The surface this antibody Fv covers is mostly helical. It runs from a loop near the target's N-terminus, across a hydrophobic patch of leucine, valine and tryptophan, to a tyrosine flanked by acidic and basic side chains. The target is a DUF5133 domain-containing protein from Streptacidiphilus, and the sequence may represent just one domain of it. Every structure and outcome here is a computational prediction, untested at the bench.

Target: MPLINFAELRRLVTELDSLDRASTLGSDVLSARRREDLHYTLGVWVGIRDPHQARARALDLLAADALGRRERSSAETVRPSAP

Starting design: VH: QVQLQQSDAELVKPGASVKISCKASGYTFTLGVMHWAKQKPEQGLEWIGYIIPASGNTKYNEKFKGKATLTADKSSSTAYMQLNSLTSEDSAVYFCKRGPYGHWGQGTTLTVSS VL: DIQMTQSPASLSVSVGETVTITCRASENVGSWLAWYQQKQGKSPQLLVYAASNLDDGVPSRFSGSGSGTQYSLKINSLQSEDFGSYYCQHLFQPPLTFGGGTRLEIK

Structure prediction before any mutation:
């Protein structure tokens, strides 16, 4: 099971979103290559070559991590009743 | 400006190990993938594997499993490749490359000689 | 493993000629393909990424094309500085194999 650095995964997705917004505004060749590089990196991280599916998977992983953090934080403050 | 600075050429005896370094600058090291390749004289390029510095996860060409070990040090933005149990077949130039479409290191020549 | 069959293995041509180098993948690589130029004693340098996009600073006489399993690098009006070796590499799935290379010699 590959290890996921969620902080860096979030940083990558954020930078990729920023580059995609710049591309919509008329990017140069350097921006296009950087977007390709980050899409590839994301695909390697999540094990999916297709950029659309890789981004969707990354968002799912980030959402699951955020839920796990909230559940641990809630358990830390008050011990809830048994389920 | 992306730069990949590799360690100096090595002359070693059979059976030894060597650790080649690749120091990255000009980009965020943990947002990339670092690849390694081998080129013997008068021969083509072989892909060795990659490492994801953010997680330490690796993928190897089966031909190099047991021969090569890839590591990365996030604090120094440096990737490493250790080659074990060296033989004359390991004499080559070794490159690091920022994936996928590559800024390449300058290469490290390894000579394994009795 | 996906094999990359690159041809020709070597080519001797005159300045001003047009050259085409081909790579055939044994499986569809989805345009995840790069072309590199390597001068004697130097590191490879990227020419084309994602099958058809020129890297920054690459002269417009270079072009990449193809999809699926068949890819080509074309050099129009060859210049003396274009001699050297050329490699394709697929970046679809490990192992990320290279083509066997093409040595381009200028007459």
């Amino acid at each position: 099971m590959p290890l996921i650095n969620f902080a860096e995964l979030r940083r990558l997705v954020t930078e990729l979103d920023s580059l995609d917004r710049a591309s919509t505004l008329g990017s140069d060749v350097l921006s296009a290559r950087r977007r390709e590089d980050l899409h590839y990196t994301l695909g390697v991280w999540v094990g999916i070559r297709d950029p659309h599916q890789a981004r969707a998977r990354a968002l799912d992983l980030l959402a699951a991590d955020a839920l796990g953090r909230r559940e641990r934080s809630s358990a830390e403050t008050v011990r809830p009743s048994a389920p | 400006q992306v730069q990949l600075q590799q360690s100096d050429a090595e002359l070693v005896k059979p059976g030894a190990s060597v650790k080649i370094s690749c120091k990255a600058s000009g980009y965020t090291f943990t947002l990339g993938v670092m690849h390694w390749a081998k080129q013997k004289p008068e021969q083509g390029l072989e892909w060795i594997g990659y490492i994801i510095p953010a997680s330490g996860n690796t993928k190897y060409n089966e031909k190099f499993k047991g021969k090569a070990t890839l590591t990365a040090d996030k604090s120094s933005s440096t990737a490493y490749m250790q080659l074990n149990s060296l033989t004359s077949e390991d004499s080559a130039v070794y490159f690091c490359k920022r994936g996928p479409y590559g800024h390449w290191g300058q290469g490290t020549t390894l000579t394994v000689s009795s | 493993d996906i094999q990359m069959t690159q041809s020709p293995a070597s080519l001797s041509v005159s300045v001003g000629e047009t050259v085409t180098i081909t790579c055939r993948a044994s499986e569809n690589v989805g345009s995840w393909l790069a072309w590199y130029q390597q001068k004697q004693g130097k590191s490879p340098q990227l020419l084309v990424y994602a099958a058809s996009n020129l890297d920054d600073g690459v002269p417009s006489r270079f072009s990449g094309s193809g999809s699926g399993t068949q890819y080509s690098l074309k050099i129009n009006s060859l210049q003396s500085e274009d001699f050297g070796s050329y490699y394709c590499q697929h970046l679809f799935q490990p192992p990320l194999t290279f083509g066997g290379g093409t040595r381009l010699e200028i007459k």

Numbering is sequential along each chain rather than following an antibody scheme. Binder residues are marked VH or VL. Each variant is built from, and compared with, the reference, meaning the best design so far.

What happens when VL phenylalanine 92 goes to glycine? This CDR-L3 residue packs against the target's Arg49 and hydrogen-bonds to it through its own backbone.

Result: The modelled interface improves, and the variant becomes the reference. Gly92 only grazes the target's Tyr40 and Arg49, so new contacts at this position do not explain the gain. Less bulk or a more flexible backbone may help the loop settle.

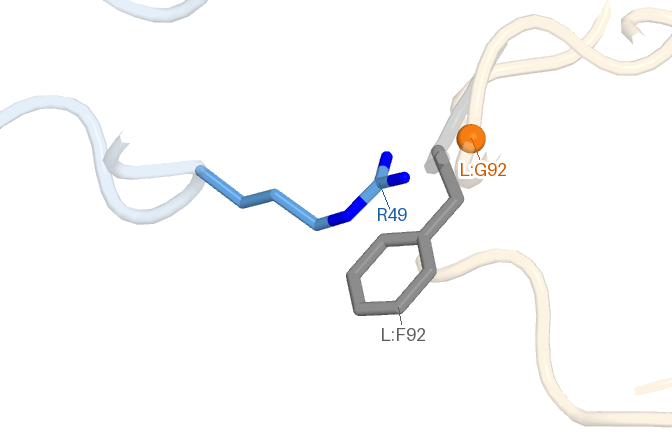
VL phenylalanine 92 to glycine beside target Arg49, with the old side chain in gray, the new in orange and target residues in blue. Each close-up shows one of several predicted models, with close polar atoms joined by dashes; the text counts only contacts that most of the models share.

What about VH tyrosine 101 to phenylalanine, together with VL glycine 92 back to phenylalanine? VH Tyr101, in CDR-H3, lightly brushes the target's Arg33, Glu36 and Asp37, and VL Gly92 has only its glancing contacts.

Result: Computed binding goes down sharply, and no reliable complex emerges. The starting design docks with VL Phe92 in place, so suspicion falls on VH Phe101. The tyrosine hydroxyl may matter in such charged surroundings.

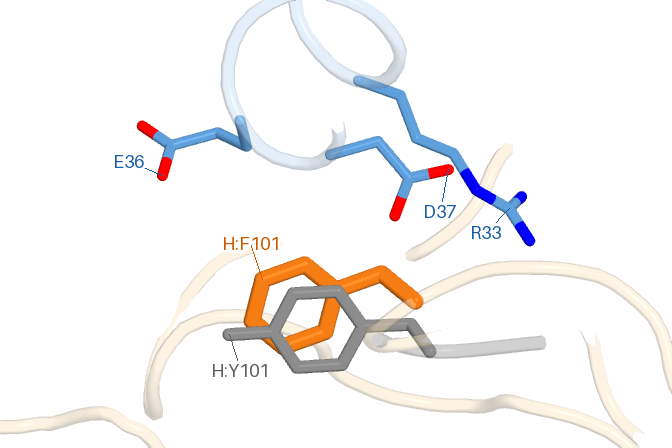
VH tyrosine 101 to phenylalanine, with target Arg33, Glu36 and Asp37.

How does VL leucine 91 to lysine fare? The leucine rests against the target's Tyr40 and makes a backbone hydrogen bond to it.

Result: The predicted effect is negative. Lys91 hardly reaches Tyr40, VL Trp32 also loses its packing there, and VH Asn57 loses a hydrogen bond to the target's Leu3 backbone. A flexible, charged chain is probably a poorer partner for the ring than compact leucine.

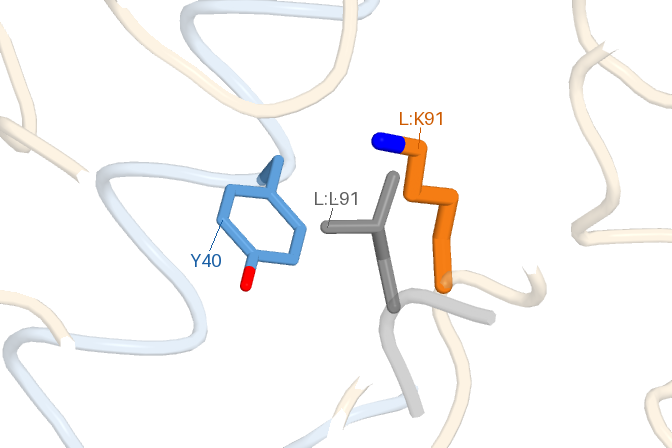
VL leucine 91 to lysine, with target Tyr40.

What follows from VH leucine 31 to proline plus VH proline 100 to threonine? Leu31 sits in CDR-H1 against the target's Arg11 and Leu12, while Pro100 in CDR-H3 lies on the target's Asp37 and Tyr40.

Result: The modelled interface deteriorates badly, leaving the binder's placement uncertain. Adding or removing proline changes the shapes a backbone can adopt, so either loop could be responsible.

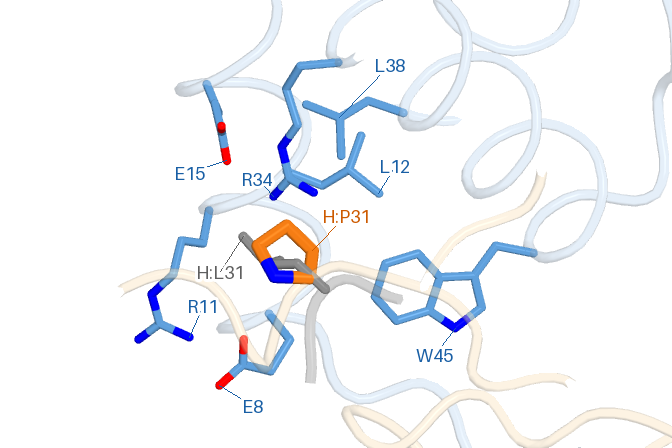
VH leucine 31 to proline, with target residues including Arg11, Leu12 and Trp45.

What if VH isoleucine 52 to alanine, VH serine 55 to asparagine, VH tyrosine 101 to methionine and VL tyrosine 49 to leucine come together? In order, the old residues touch the target's Val44 and Trp45; its Leu3; its Arg33, Glu36 and Asp37, faintly; and its Arg33 and Glu36.

Result: The predicted effect is strongly negative, with no dependable binding arrangement. Trimming a hydrophobic side chain and removing two aromatic rings plausibly costs too much packing, though no single edit can be blamed.

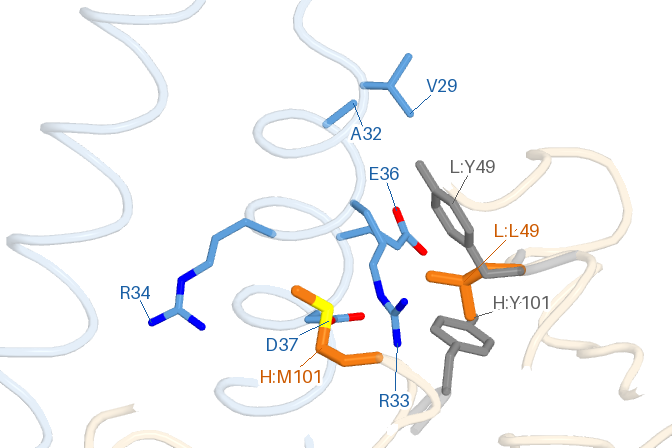
VL tyrosine 49 to leucine and VH tyrosine 101 to methionine, overlaid on the reference pose near target Arg33, Glu36 and Asp37.

Where do VH leucine 31 to glycine and VH tyrosine 101 to valine lead? The leucine contacts the target's Arg11 and Leu12, and the tyrosine skims the charged patch around its Glu36.

Result: Computed binding goes down steeply, and the complex is no longer predicted with confidence. Glycine leaves no side chain for packing and valine is short and nonpolar, so both may contribute.

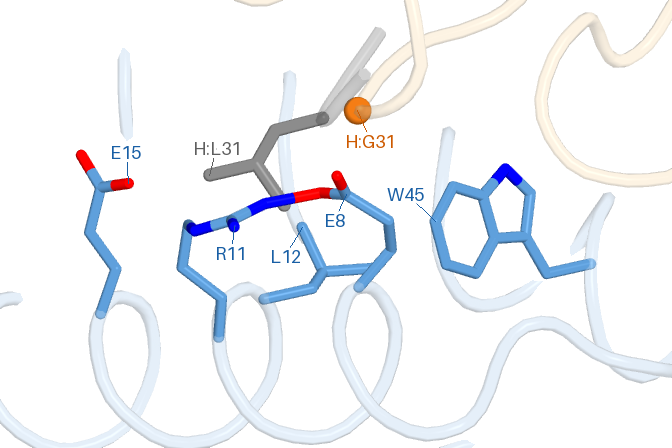
VH leucine 31 to glycine, with target residues including Arg11 and Leu12.

What does VH tyrosine 101 to tryptophan do alone? The tyrosine makes only light contact with the target's Arg33, Glu36 and Asp37.

Result: The modelled interface deteriorates. Trp101 does pack on Glu36 and Asp37, but its neighbour VH Pro100 loses contact with Asp37. The larger ring may disturb the loop more than its extra contact is worth.

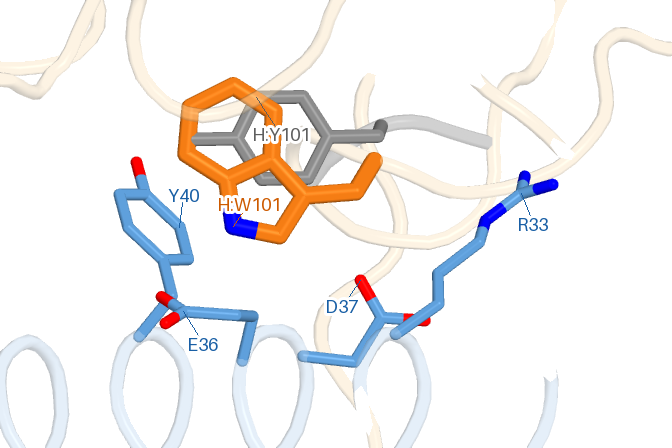
VH tyrosine 101 to tryptophan, with target Arg33, Glu36, Asp37 and Tyr40.

And VH tyrosine 101 to histidine, paired with VL proline 94 to arginine? The tyrosine borders the same charged patch, while the proline, in CDR-L3, has no consistent contact with the target.

Result: The predicted effect is negative. VH His101 just brushes the target's Arg33 and Asp37, and VL Arg94 finds no steady partner. VL Trp32 packing and the VL Leu91 hydrogen bond at the target's Tyr40 disappear, as does the VH Asn57 hydrogen bond. Losing the proline may reshape CDR-L3, but the histidine could matter too.

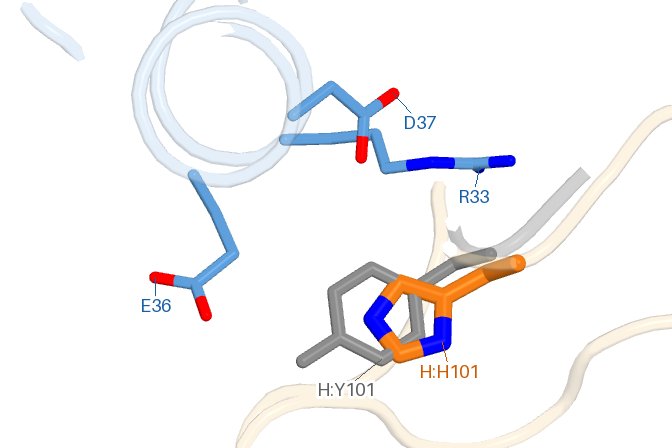
VH tyrosine 101 to histidine, with target Arg33, Glu36 and Asp37.

What comes of four VH edits, threonine 30 to asparagine, isoleucine 52 to phenylalanine, arginine 98 to lysine and tyrosine 101 to arginine? Thr30 hydrogen-bonds to the target's Glu8, and Ile52 covers its Val44 and Trp45. Arg98 lies near the target's like-charged Arg34, and Tyr101 skirts its Arg33, Glu36 and Asp37.

Result: Computed binding goes down by a wide margin, without a trustworthy docked structure. Crowding at position 52 or extra positive charge near the target's arginines could be at fault, but the edits cannot be separated.

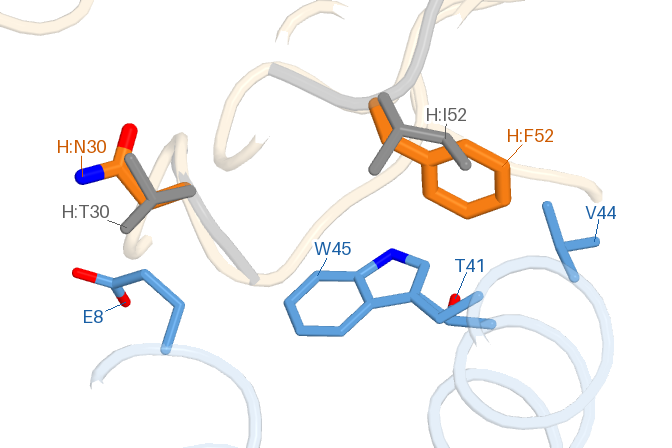
VH isoleucine 52 to phenylalanine and threonine 30 to asparagine, overlaid on the reference pose with target Glu8, Thr41, Val44 and Trp45.

How about VH leucine 31 to asparagine with VH tyrosine 50 to isoleucine? The leucine leans on the target's Arg11 and Leu12, and the tyrosine, in CDR-H2, on its Val44.

Result: The modelled interface deteriorates severely, and the binder finds no convincing position. Asparagine is close to leucine in size but polar, which may suit Leu12 poorly. Losing the ring beside Val44 is another possible cause.

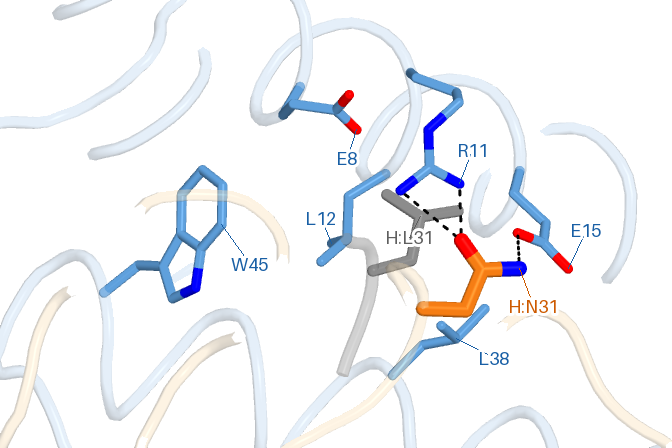
VH leucine 31 to asparagine, with target residues including Arg11, Leu12 and Leu38.

What is the effect of VL leucine 54 to aspartate and VL leucine 96 to glutamate? Leu54, in CDR-L2, has no regular target contact, and Leu96, in CDR-L3, only grazes the target's Tyr40.

Result: Computed binding goes up, and both edits pass into the new reference. VL Glu96 packs against Tyr40, hydrogen-bonds to it and forms a salt bridge with the target's Arg49. VH Val33 and VH His35 also engage Tyr40, although VL Leu91 loses its hydrogen bond there. Giving this tyrosine polar partners is the likeliest explanation, but VL Asp54, still out of contact, may help indirectly.

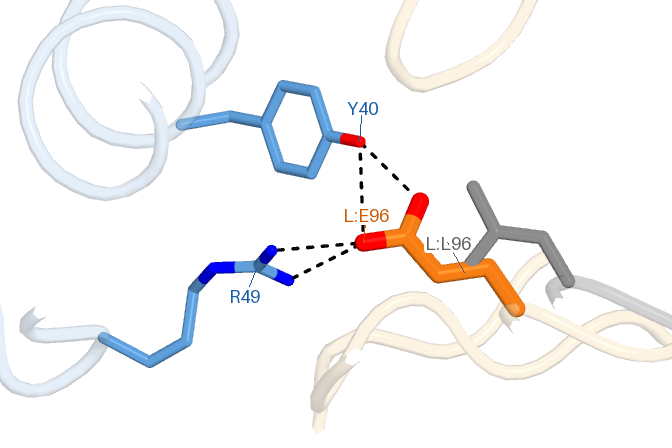
VL leucine 96 to glutamate, with target Tyr40 and Arg49.

How does VH tyrosine 101 to tryptophan behave in this background? The tyrosine still sits loosely by the target's Arg33, Glu36 and Asp37.

Result: Again the predicted effect is negative. The Trp101 backbone hydrogen-bonds to Arg33, but VH Gly102 loses its own bond to that residue. In both backgrounds tryptophan gains contact at a neighbour's expense, suggesting an awkward fit within the loop.

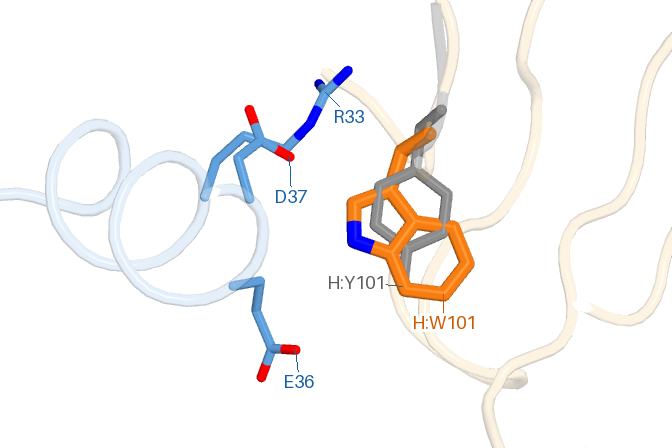
VH tyrosine 101 to tryptophan beside target Arg33, Glu36 and Asp37.

What happens with VH threonine 30 to histidine, VH alanine 54 to tryptophan, VL tyrosine 49 to glutamine and VL glutamate 96 to tyrosine? VH Thr30 bonds to the target's Glu8, and VH Ala54 tucks against its Glu8 and Trp45, with a backbone hydrogen bond to its Asn5. VL Tyr49 lies on the target's Arg33 and Glu36, and VL Glu96 holds its Tyr40 and Arg49.

Result: The predicted effect is heavily negative, and no credible complex remains. Tryptophan may not fit alanine's small space, and the glutamate's charge is gone, but any of the four could contribute.

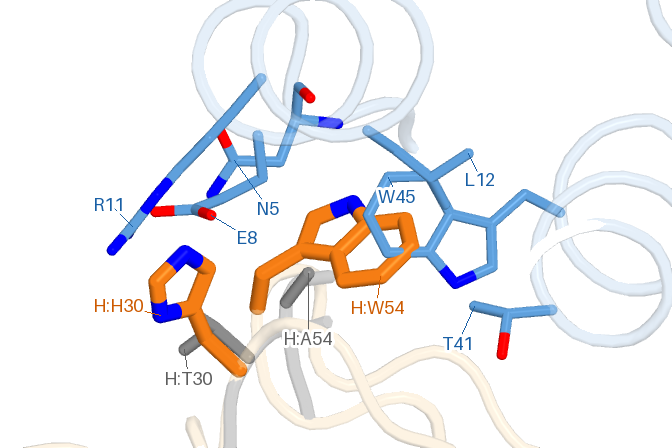
VH alanine 54 to tryptophan and threonine 30 to histidine, overlaid on the reference pose near target Asn5, Glu8 and Trp45.

What does VH asparagine 57 to glutamate change? This CDR-H2 residue packs on the target's Pro2 and hydrogen-bonds to the backbone of its Leu3.

Result: Computed binding holds about level, and the reference stays. Glu57 keeps the Pro2 contact but loses the hydrogen bond, while VL Trp32 gains one to the backbone of the target's Arg49. The bond to Leu3 seems dispensable here.

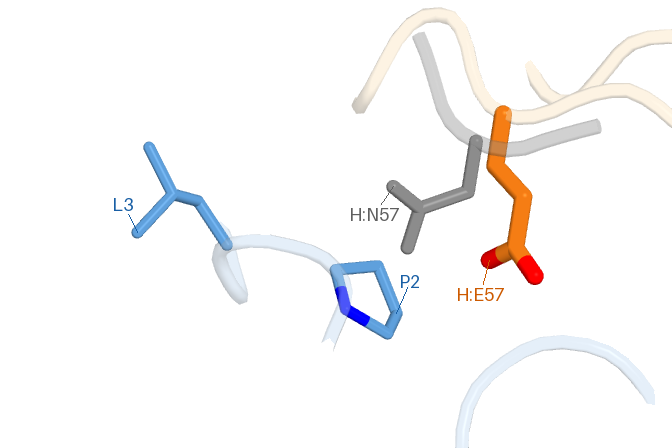
VH asparagine 57 to glutamate, with target Pro2 and Leu3.

What about VH leucine 31 to alanine with VH proline 100 to valine? Leu31 packs on the target's Arg11 and Leu12 and now makes a backbone hydrogen bond to its Thr41. Pro100 rests on the target's Asp37 and Tyr40.

Result: The modelled interface deteriorates. Val100 keeps proline's contacts, but Ala31 only skims the target's Leu38 and Thr41, and VH Thr30 stops packing on its Glu8. Despite a few new VL contacts, this points toward the missing leucine, although that edit is not tested alone.

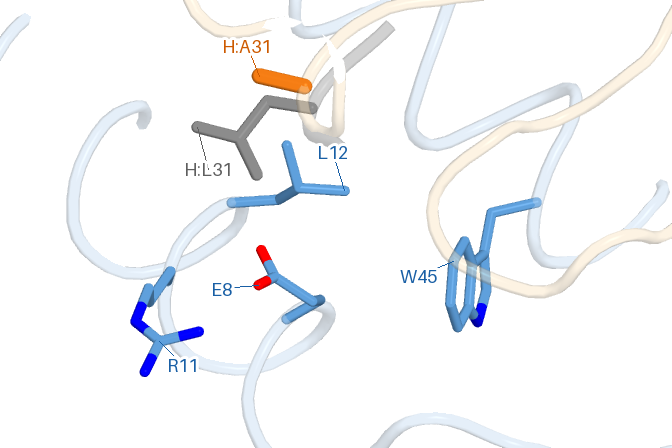
VH leucine 31 to alanine, with target Glu8, Arg11, Leu12 and Trp45.

How does VH serine 55 to threonine compare? The serine, in CDR-H2, just reaches the target's Leu3.

Result: The predicted effect is roughly neutral, so the edit is not kept. Thr55 packs on Leu3, presumably helped by its added methyl group, but that brings no clear benefit.

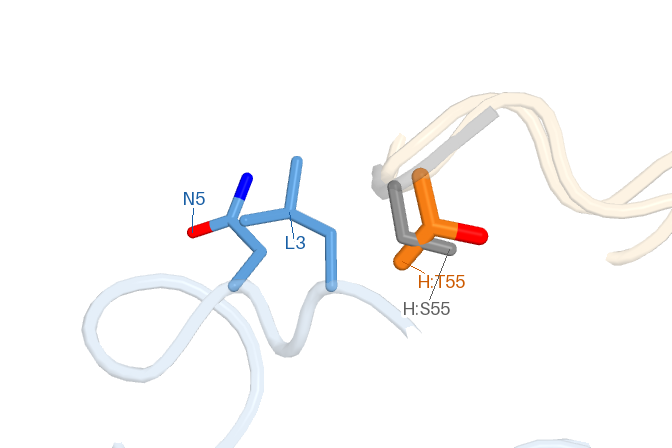
VH serine 55 to threonine, with target Leu3 and Asn5.

What if VH serine 55 to threonine is combined with VH proline 100 to glycine, VL tyrosine 49 to arginine and VL aspartate 55 to glycine? VH Ser55 grazes the target's Leu3, and VH Pro100 lies on its Asp37 and Tyr40. VL Tyr49, a framework residue, packs on the target's Arg33 and Glu36, while VL Asp55 forms a salt bridge with that arginine.

Result: Computed binding goes up, and all four edits are kept. VL Arg49 preserves the packing and adds a salt bridge to Glu36, despite sitting near the like-charged Arg33. VL Gly55 lets go of Arg33, and VL Asp56 takes over that salt bridge.

VH Thr55 packs on the target's Leu3 and Asn5, VH Gly100 retains a faint contact with its Tyr40, and VH Leu31 gains its Leu38 and Trp45. VL Glu96 loses its salt bridge. Since the threonine is neutral alone, the gain probably involves the other edits, perhaps through the new charge pairing.

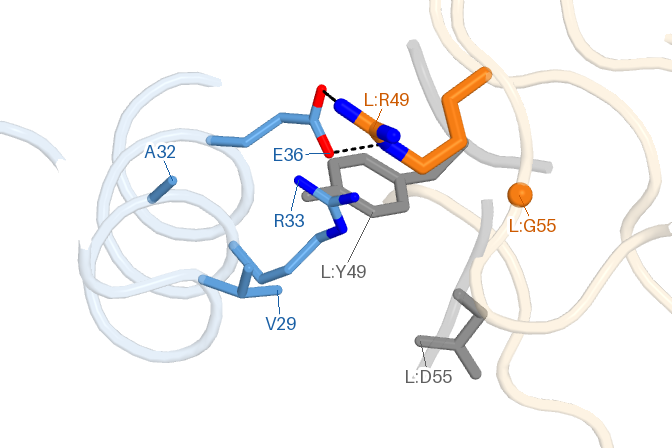
VL tyrosine 49 to arginine and aspartate 55 to glycine, with target Val29, Ala32, Arg33 and Glu36.

This last variant is the best overall, with a confidently modelled interface and far better computed binding than the start. It carries VH Thr55 and Gly100, and VL Arg49, Asp54, Gly55, Gly92 and Glu96.

Final design: VH: QVQLQQSDAELVKPGASVKISCKASGYTFTLGVMHWAKQKPEQGLEWIGYIIPATGNTKYNEKFKGKATLTADKSSSTAYMQLNSLTSEDSAVYFCKRGGYGHWGQGTTLTVSS VL: DIQMTQSPASLSVSVGETVTITCRASENVGSWLAWYQQKQGKSPQLLVRAASNDGDGVPSRFSGSGSGTQYSLKINSLQSEDFGSYYCQHLGQPPETFGGGTRLEIK

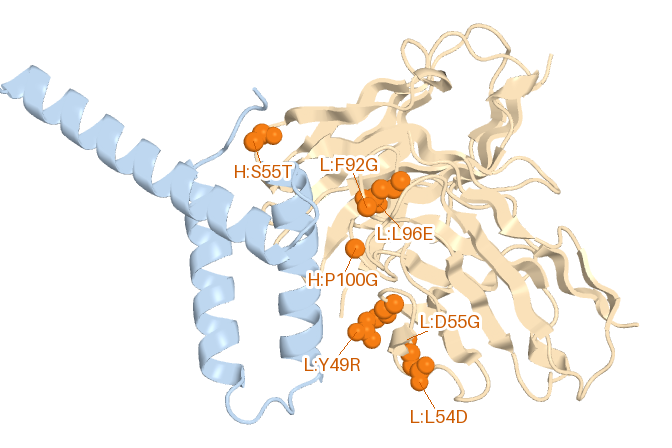
The final complex, with the target in pale blue, the binder in pale orange and side chains that differ from the start as orange spheres.

For this target, the predictions favor nonpolar cover over the hydrophobic patch: VH Leu31 against the target's Leu12, Leu38 and Trp45, and VH Val33, Tyr50 and Ile52 around its Val44. Small VH Thr30 and Ala54 fit beside the target's Glu8. The target's Tyr40 appears to want both packing, from VL Trp32 and Leu91, and hydrogen bonds, from VL Glu96 and VH His35.

Along the charged helix, the predictions favor opposite charges, with VH Arg98 at the target's Asp37, VL Arg49 at its Glu36 and VL Asp56 at its Arg33. Glycine does better than phenylalanine at VL 92, while VH 55 and 57 tolerate modest changes.

They discourage lysine at VL 91 and tryptophan at VH 101. Every variant replacing VH Tyr101 or VH Leu31 does worse, as do those with bulky rings at VH 52 or 54, although most of that evidence comes from combined edits.